# Minibinder swaps against catechol O-methyltransferase

A tryptophan on one of the target's helices offers a broad aromatic face to anything that docks beside it. The target is catechol O-methyltransferase from a euteleost fish, and the binder is a 70-residue helical miniprotein. All structures and effects of sequence changes here are computed, not measured.

Target sequence: MNVGDEKGSILDSVVNEVSPVTVLELGTYCGYSTVRIARLLLPGACVITLEFNPDYAAIASQVIKWAGLEDKVQLVEGASGDWIPRMKEHFGVHAFDLVFLDHWKERYLPDTKLLEECGLIQKGTVLLADNVICPGTPDYLEYVRNSPRYNSQYYRSHLEYTKAEDGLEKSVFLGY

Starting binder: GLDELLEELIEFLREMDEDDKDYQEVKIIIDLLIIIRLLGDISEEFVRYVEPKAKRLIKRMKRRRRRRRQ

Computed backbone of the complex, before any changes:
């Protein structure tokens, strides 16, 4: 059996490469990627993760607790557009080292621009976006691939446990 | 064991469209089983939460499959 957790392995490799101190995850869902990220963090590092759906957030909260990762995770419930402008004041964050985009696909581009506007992205910040082919984020891909402020790389993968192509886009912010 | 439950649920997920009413529940249980495998069995409470849910879900999916054949 070839293990089907291909995207999880890509996420792990990016986390290990970046070795982030502060991570933003957009889209907690049940806490799967949250656990993958948090378990790889060095002491003192954390992930702030956002989930709009209160039922998913409740599941994720319990999963993070059972995983023993409460000290590395700060889960907030609400819309990304509301929380991103509050990040500096509420959490004392200057900028994120890694941003994982896995929420509503129409939000990838506006939330990235909002992060830029709020000063939460700095030189060296890595954006990792899931599902960029299926269902796809064509406006986001065009932005990060054509902007002189980003160096982007595509990681080919598959949608869930199918043979349908999907992938992740990694984009390193080069500065303003 | 939990690995067998995981394999059965993955097989069902492969047969389902993303708009299937049970798709999200199957996907969530798969994700939870993978987390348990990834971290090992460090929480009895986590396993006690997931295992019966996985078993009941598999029974429901098998009944759904049989009804589609009738």
């Amino acid at each position: 059996m070839n293990v089907g957790d291909e995207k999880g392995s890509i996420l792990d490799s990016v986390v290990n490469e970046v070795s982030p101190v502060t991570v933003l995850e957009l889209g907690t869902y049940c806490g799967y990627s949250t656990v993958r990220i948090a378990r790889l963090l060095l002491p003192g590092a954390c992930v702030i993760t956002l989930e709009f759906n209160p039922d998913y957030a409740a599941i994720a909260s319990q999963v993070i607790k059972w995983a023993g990762l409460e000290d590395k995770v700060q889960l907030v419930e609400g819309a990304s557009g509301d929380w991103i402008p509050r990040m500096k004041e509420h959490f004392g964050v200057h900028a994120f080292d890694l941003v994982f985009l896995d929420h509503w696909k129409e939000r990838y581009l506006p939330d990235t621009k909002l992060l830029e506007e709020c000063g939460l992205i700095q030189k060296g910040t890595v954006l990792l976006a899931d599902n960029v082919i299926c269902p796809g984020t064509p406006d986001y891909l065009e932005y990060v691939r054509n902007s002189p402020r980003y160096n982007s790389q595509y990681y080919r993968s598959h949608l869930e446990y199918t043979k349908a192509e999907d992938g992740l886009e990694k984009s390193v912010f080069l500065g303003y | 064991g939990l690995d067998e439950l995981l394999e059965e649920l993955i097989e069902f997920l492969r047969e389902m469209d993303e708009d299937d009413k049970d798709y999200q529940e199957v996907k969530i249980i798969i994700d939870l089983l993978i987390i348990i495998r990834l971290l090992g069995d460090i929480s009895e409470e986590f396993v006690r939460y997931v295992e019966p849910k996985a078993k009941r879900l598999i029974k429901r999916m098998k009944r759904r499959r049989r009804r589609r054949r009738q």

That tryptophan is target W66, and the starting binder lays helix 3 against it. Helix 2 crosses target Y29, C30, Y32 and V35, while helix 1 rests on target Y161. Swaps are always in the binder, and each mutant is built on and compared with the running best.

## Helix 2 and the approach to target W66

Q24S shortens a helix 2 glutamine that hydrogen-bonds to target Y29. The mutant ranks level with the start, which remains the running best. Serine loses the bond and only grazes target Y56, so that bond seems to contribute little.

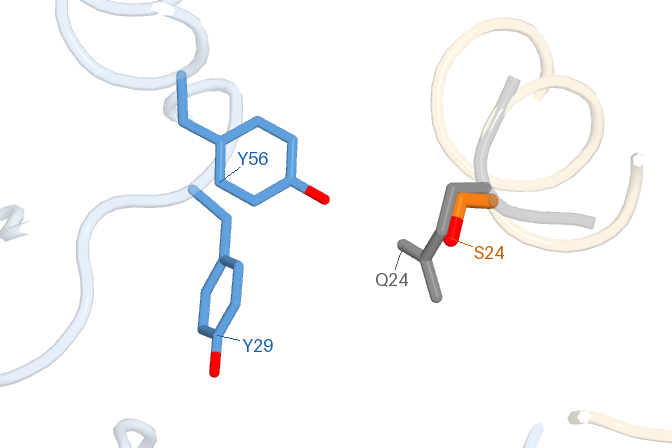
Q24S beside target Y29 and Y56, with the old side chain in gray, the new one in orange and target residues in blue. The close-ups each come from a single predicted structure, whose polar contacts are dashed; the discussion ignores those that don't recur across predictions.

S43Y puts a large ring in the loop before helix 3, where serine just brushes target W66. The swap is predicted to be severely damaging and is dropped. Tyrosine makes only glancing contact with target W66 and A67, which does not explain the loss; the loop may accommodate bulk poorly.

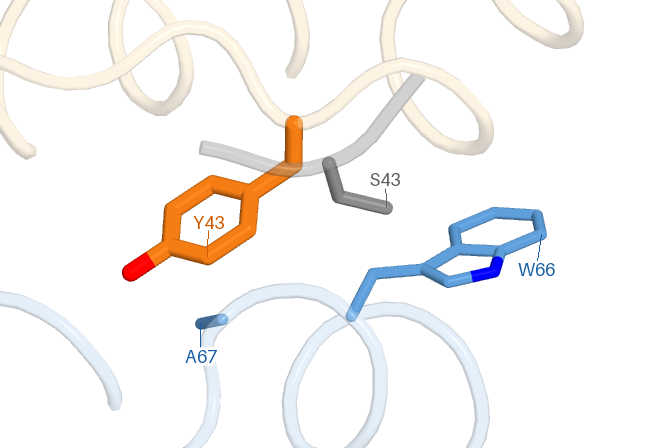
S43Y with target W66 and A67.

I28L+E45L+F46A changes two patches. In helix 2, I28 sits against target Y29 and Y56; in helix 3, E45 lies on target W66, and F46 on target V63 and W66. This mutant ranks far lower. L28 shifts to target C30 and I59, L45 hardly reaches W66, and A46 keeps W66 but loses V63. Thinner cover over the tryptophan patch is a plausible cause, though no swap is isolated.

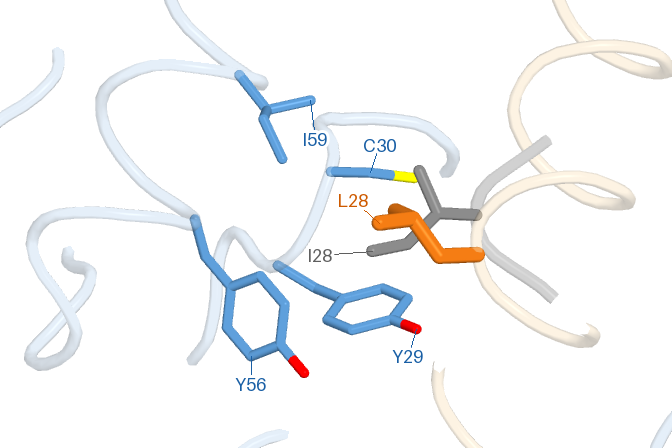
I28L with target Y29, C30, Y56 and I59.

I35V trims a helix 2 side chain that contacts target Y32, V35 and V63. It is predicted to be tolerated, with no gain, and is not kept. The valine still meets target Y32 and V35, suggesting that the reach to V63 is dispensable from this position.

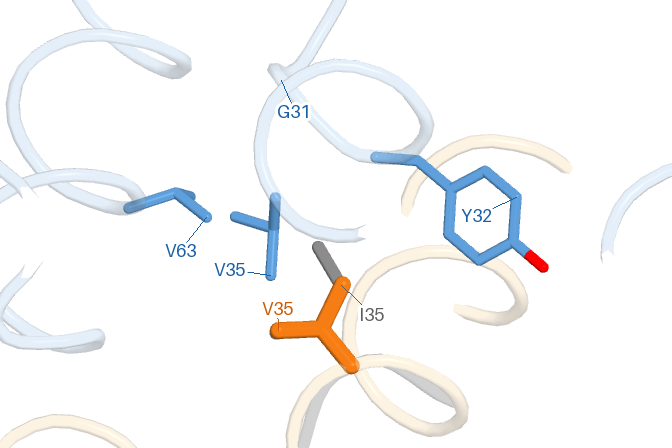
I35V among target G31, Y32, V35 and V63.

I28Y+L38Q+I42W replaces I28, on target Y29 and Y56; L38 of helix 2, on target R36 and R39; and loop residue I42, which skims target W66. The result is a much poorer predicted binder. Y28 contacts target C30, Y56 and I59, Q38 hydrogen-bonds to target D5, and W42 rests on target A67. Binder Y49 gains target I59, but binder Q24 loses its bond to Y29 and binder D31 leaves Y32. The two new rings may push helix 2 out of place, or the leucine's packing may be missed.

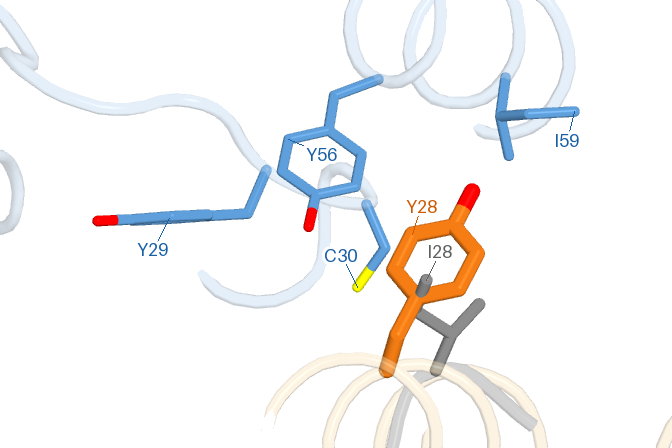
I28Y with target Y29, C30, Y56 and I59.

I28M+L39K+Y49W alters I28 again, along with loop residue L39, which lies on target V35 and A67, and Y49 of helix 3, which lies on target W66. The mutant ranks higher and becomes the running best. M28 retains target Y29 and Y56 while adding C30 and I59. K39 lies along target R39 and A67, hydrogen-bonding to the A67 backbone, and W49 stays on W66. Binder I42 also settles onto W66 and A67. Flexible methionine may fit its uneven patch well, and lysine offers both a greasy stem and a hydrogen-bond donor, but the credit belongs to the three swaps together.

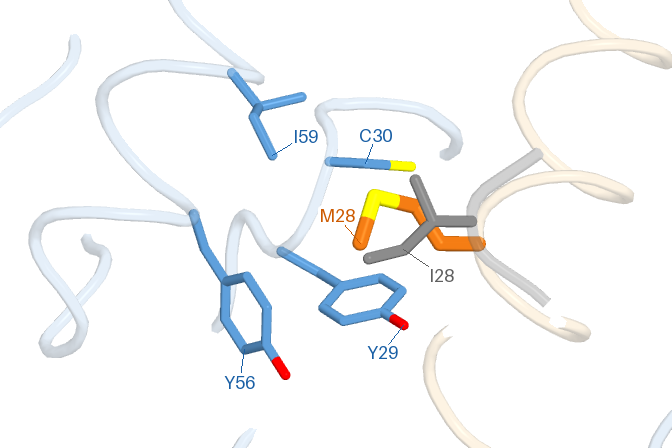
I28M with target Y29, C30, Y56 and I59.

## The loop around target E160 and Y161

E18K reverses a charge in the loop after helix 1, where glutamate has only a faint contact with target L159. The ranking is essentially unchanged, so the swap is left out. Lysine forms a salt bridge with target E160, but such a pair at the rim probably gains little over contact with water.

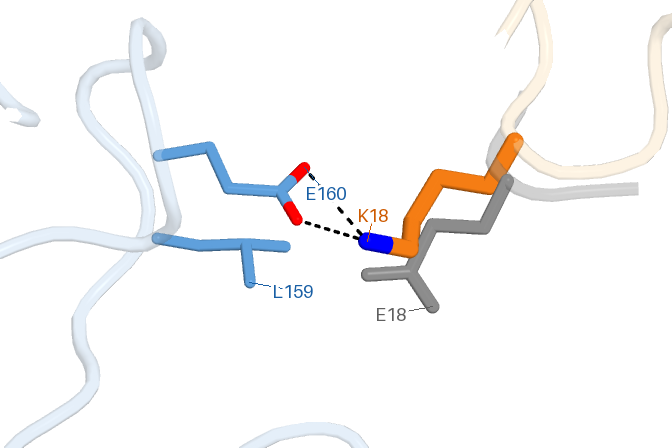
E18K near target L159 and E160.

L13M changes a helix 1 leucine that now leans on target E160. The mutant is predicted to bind about as well, and the running best stands. Methionine contacts target Y161 and T162, while binder D31 picks up Y161 and binder L38 regains target R39. These extra contacts bring no evident benefit.

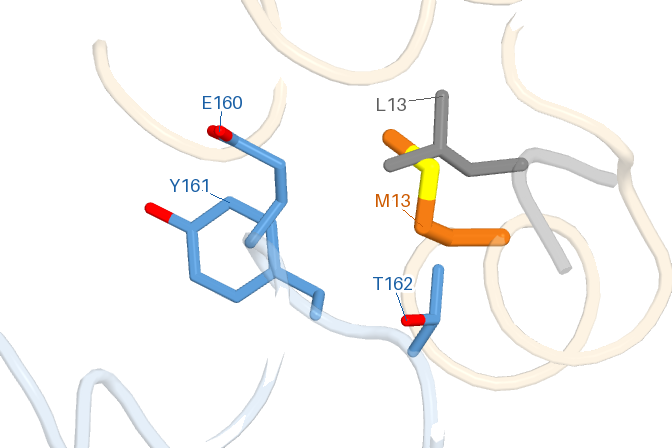
L13M with target E160, Y161 and T162.

## The hydrophobic middle

E7Y+I35F+F46H touches all three helices. E7 has no lasting target contact, I35 sits on target Y32 and V35, and F46 covers target V63 and W66. The combination is predicted to be heavily damaging. No reliable docked arrangement emerges, so new contacts cannot be read. Phenylalanine may crowd position 35, and polar histidine may suit the V63 patch poorly. Both mutants lacking F46 fall far, although each carries other swaps.

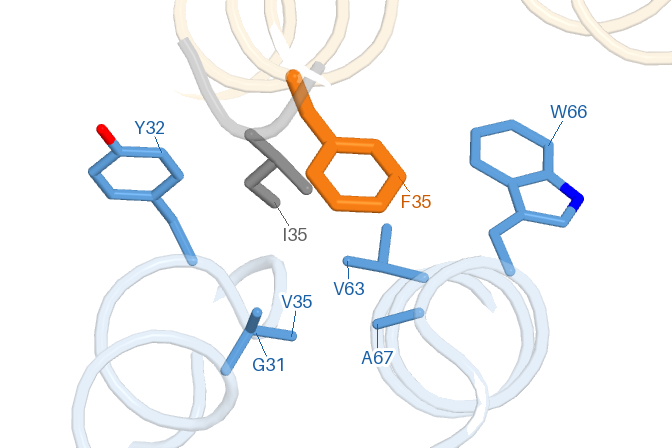
I35F with target G31, Y32, V35, V63, W66 and A67.

L32I rearranges the branching of a helix 2 side chain that rests on target C30. This is expected to be a weaker binder and is discarded. Isoleucine keeps C30 and adds target V63, yet binder I42 and S43 come away from target W66, and S43 loses its backbone hydrogen bond to it. Branching close to the backbone may shift the helix enough to lift the following loop.

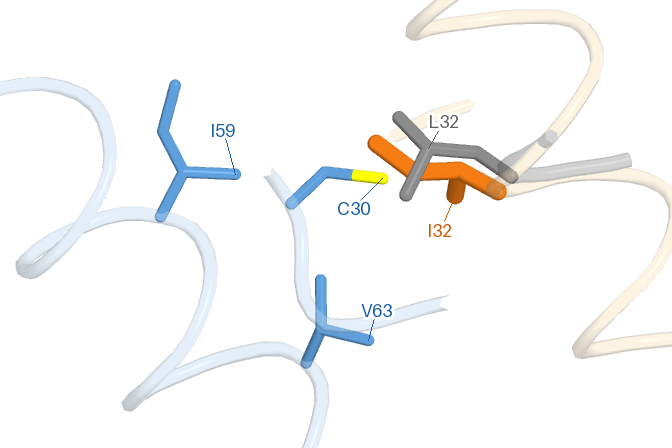
L32I with target C30, I59 and V63.

## Helix 1

D3N removes a charge from a residue that touches target M1. The mutant ranks about the same and is not carried forward. Asparagine holds no persistent contact, so this meeting of chain ends appears unimportant.

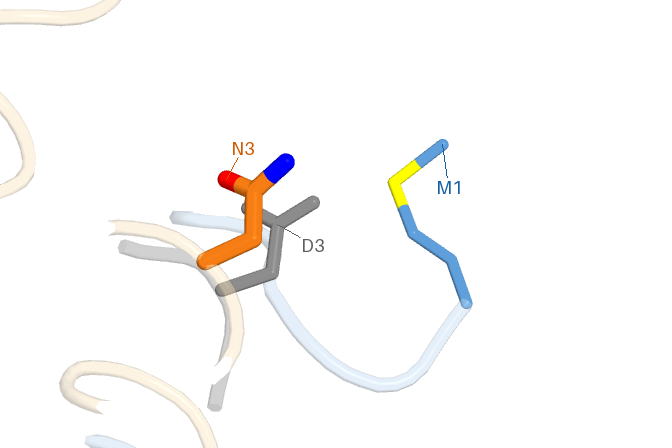
D3N beside target M1.

L13V shrinks the leucine next to target E160. The swap is predicted to be neutral, and leucine stays. Valine meets target Y161, binder I10 loses that ring, and binder R14 gains target V3. With methionine also tolerated, position 13 seems indifferent to the exact size of its hydrophobic side chain.

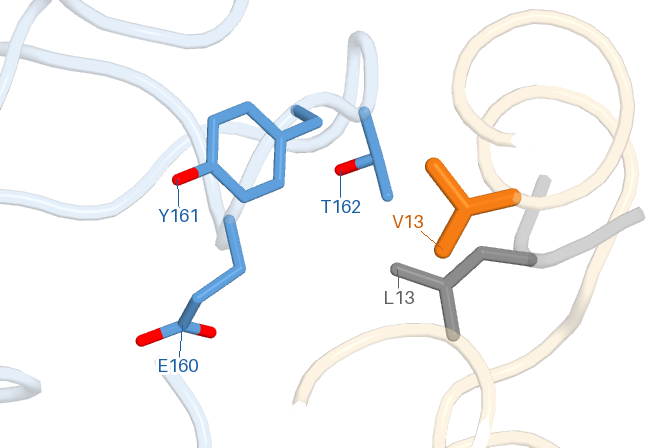
L13V with target E160, Y161 and T162.

## The face of helix 2 toward target Y32

K27Y+D31Y+S43G replaces two helix 2 charges, K27 against target E160 and D31 against target Y32, plus S43, which touches target W66 and shares a backbone hydrogen bond with it. The mutant is predicted to bind worse. Y27 contacts target Y29 and E160, and Y31 reaches Y32, E160 and Y161, but G43 has no stable contact and binder I35 loses target V35. As with L32I, a lower rank accompanies release of position 43 from W66. Glycine may loosen that loop, though the tyrosines could also be responsible.

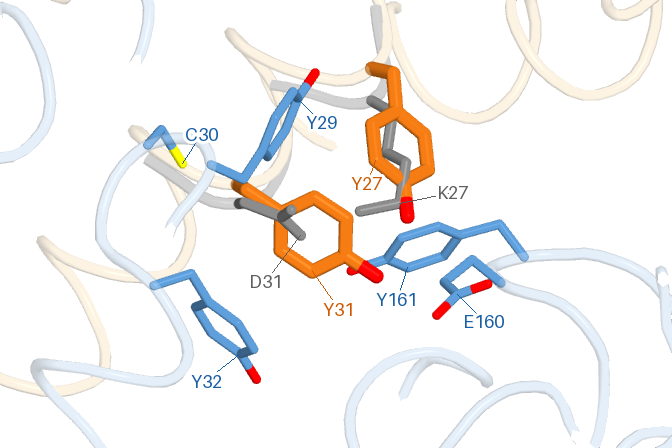
D31Y+K27Y with target Y29, C30, Y32, E160 and Y161.

I34R puts a long, charged side chain where a helix 2 isoleucine contacts only target Y32. It is predicted to be advantageous and joins the running best. Arginine keeps Y32, lies against target D5, hydrogen-bonds to the backbone of target V3 and G4, and forms a salt bridge with target E160. Binder E7 also bonds to the target M1 backbone, and binder L38 gains target V35 and R39 as binder I35 leaves V35. Arginine probably suits this spot because its stem covers the tyrosine while its tip reaches backbone oxygens in an acidic neighborhood.

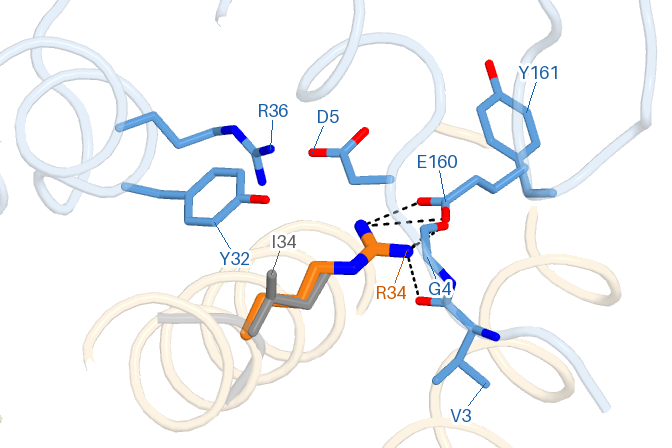
I34R with target V3, G4, D5, Y32, R36, E160 and Y161.

I35M+R37E+E45D changes I35, on target Y32; R37 of helix 2, which grazes target V3 and G4; and E45, which lies on and hydrogen-bonds to target W66. Predicted binding hardly moves, and none of the swaps is kept. M35 spans target Y32, V35 and V63, E37 brushes target M1, and D45 touches W66 without the bond. Binder K27 takes over from R34 in pairing with target E160. Gains and losses may cancel, or each may be minor.

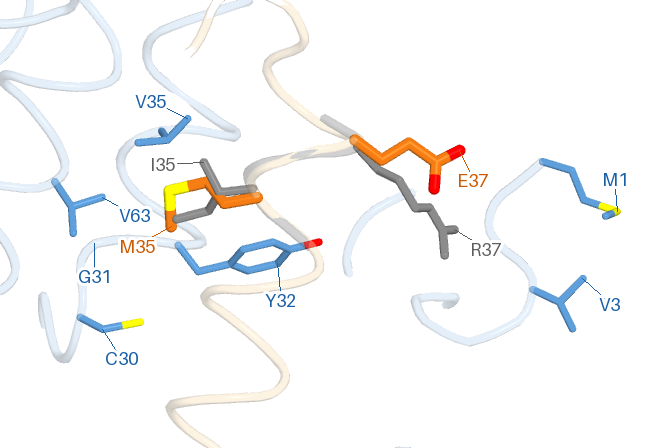
I35M+R37E with target M1, V3, C30, Y32, V35 and V63.

## The flanks of the site

I10H+E18I+W49T alters both flanks. I10 of helix 1 sits on target V3, E18 has no regular partner, and W49 lies on target W66. This mutant ranks lower and is set aside. H10 moves to target Y161 while binder L13 and R14 lose it, I18 stays free, and T49 still touches W66. Binder R34 gains a salt bridge with target D5, but binder D31 comes close to the like-charged target E160. That repulsion, the displaced helix 1 contacts or the smaller cover over W66 could each contribute.

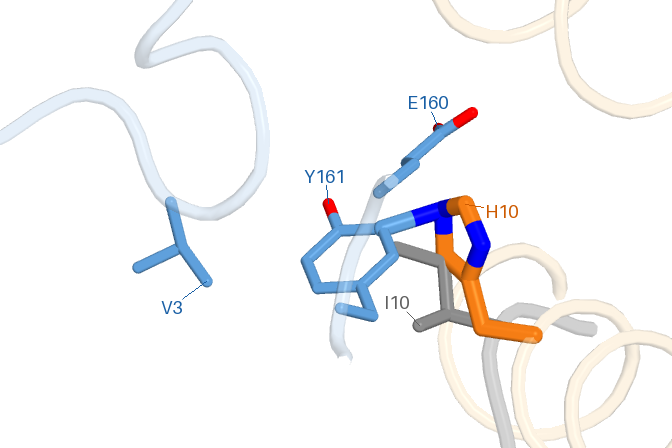
I10H with target V3, E160 and Y161.

R14S shortens a helix 1 arginine lying on target Y161. The swap is predicted to be tolerated without improving anything, so arginine remains. Serine still touches Y161, while binder L13 slides from that ring to target E160 and binder E7 loses its bond to target M1. A long, charged side chain appears unnecessary here.

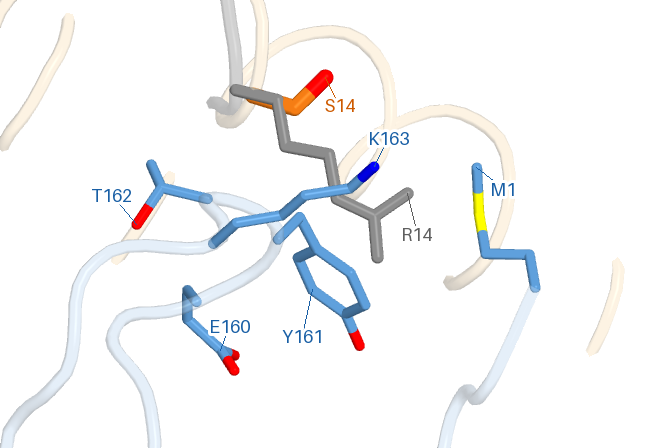
R14S with target M1, E160, Y161, T162 and K163.

## The whole interface

The best design overall carries I28M+I34R+L39K+Y49W. It ranks far higher than the start, and its interface is predicted with confidence.

Final binder: GLDELLEELIEFLREMDEDDKDYQEVKMIIDLLRIIRLKGDISEEFVRWVEPKAKRLIKRMKRRRRRRRQ

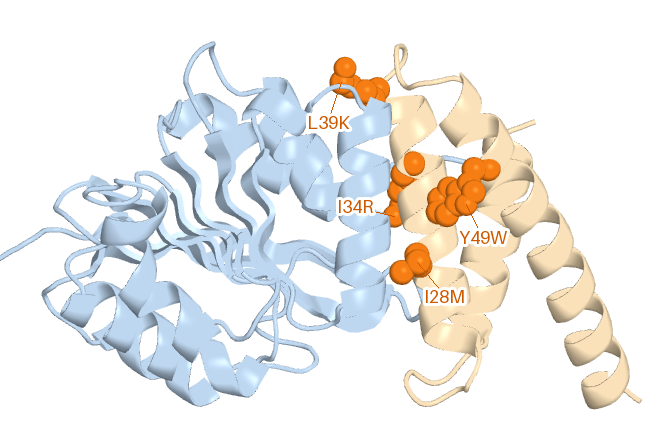
The final complex, with the target in pale blue, the binder in pale orange and side chains that differ from the start as orange spheres.

The predictions favor a binder that surrounds target W66, with aromatic side chains at binder positions 46 and 49, isoleucine at 42, and serine at 43 holding a backbone hydrogen bond. Along helix 2, they favor leucine at 32 on target C30, a medium hydrophobic residue at 35, and arginine at 34 linking target Y32 to the N-terminal backbone and nearby acids. Of the swaps retained, only I34R is tested alone. Methionine at 28, across target Y29, C30, Y56 and I59, and lysine at 39, bonded to target A67, are supported as a set with W49.

Binder positions 3, 13, 14, 18 and 24 look permissive, and added contacts there bring no predicted gain. The clearest things to avoid are tyrosine at 43 and isoleucine at 32. On the weaker evidence of combined swaps, the predictions also disfavor replacing F46 and adding rings along the contact face of helix 2.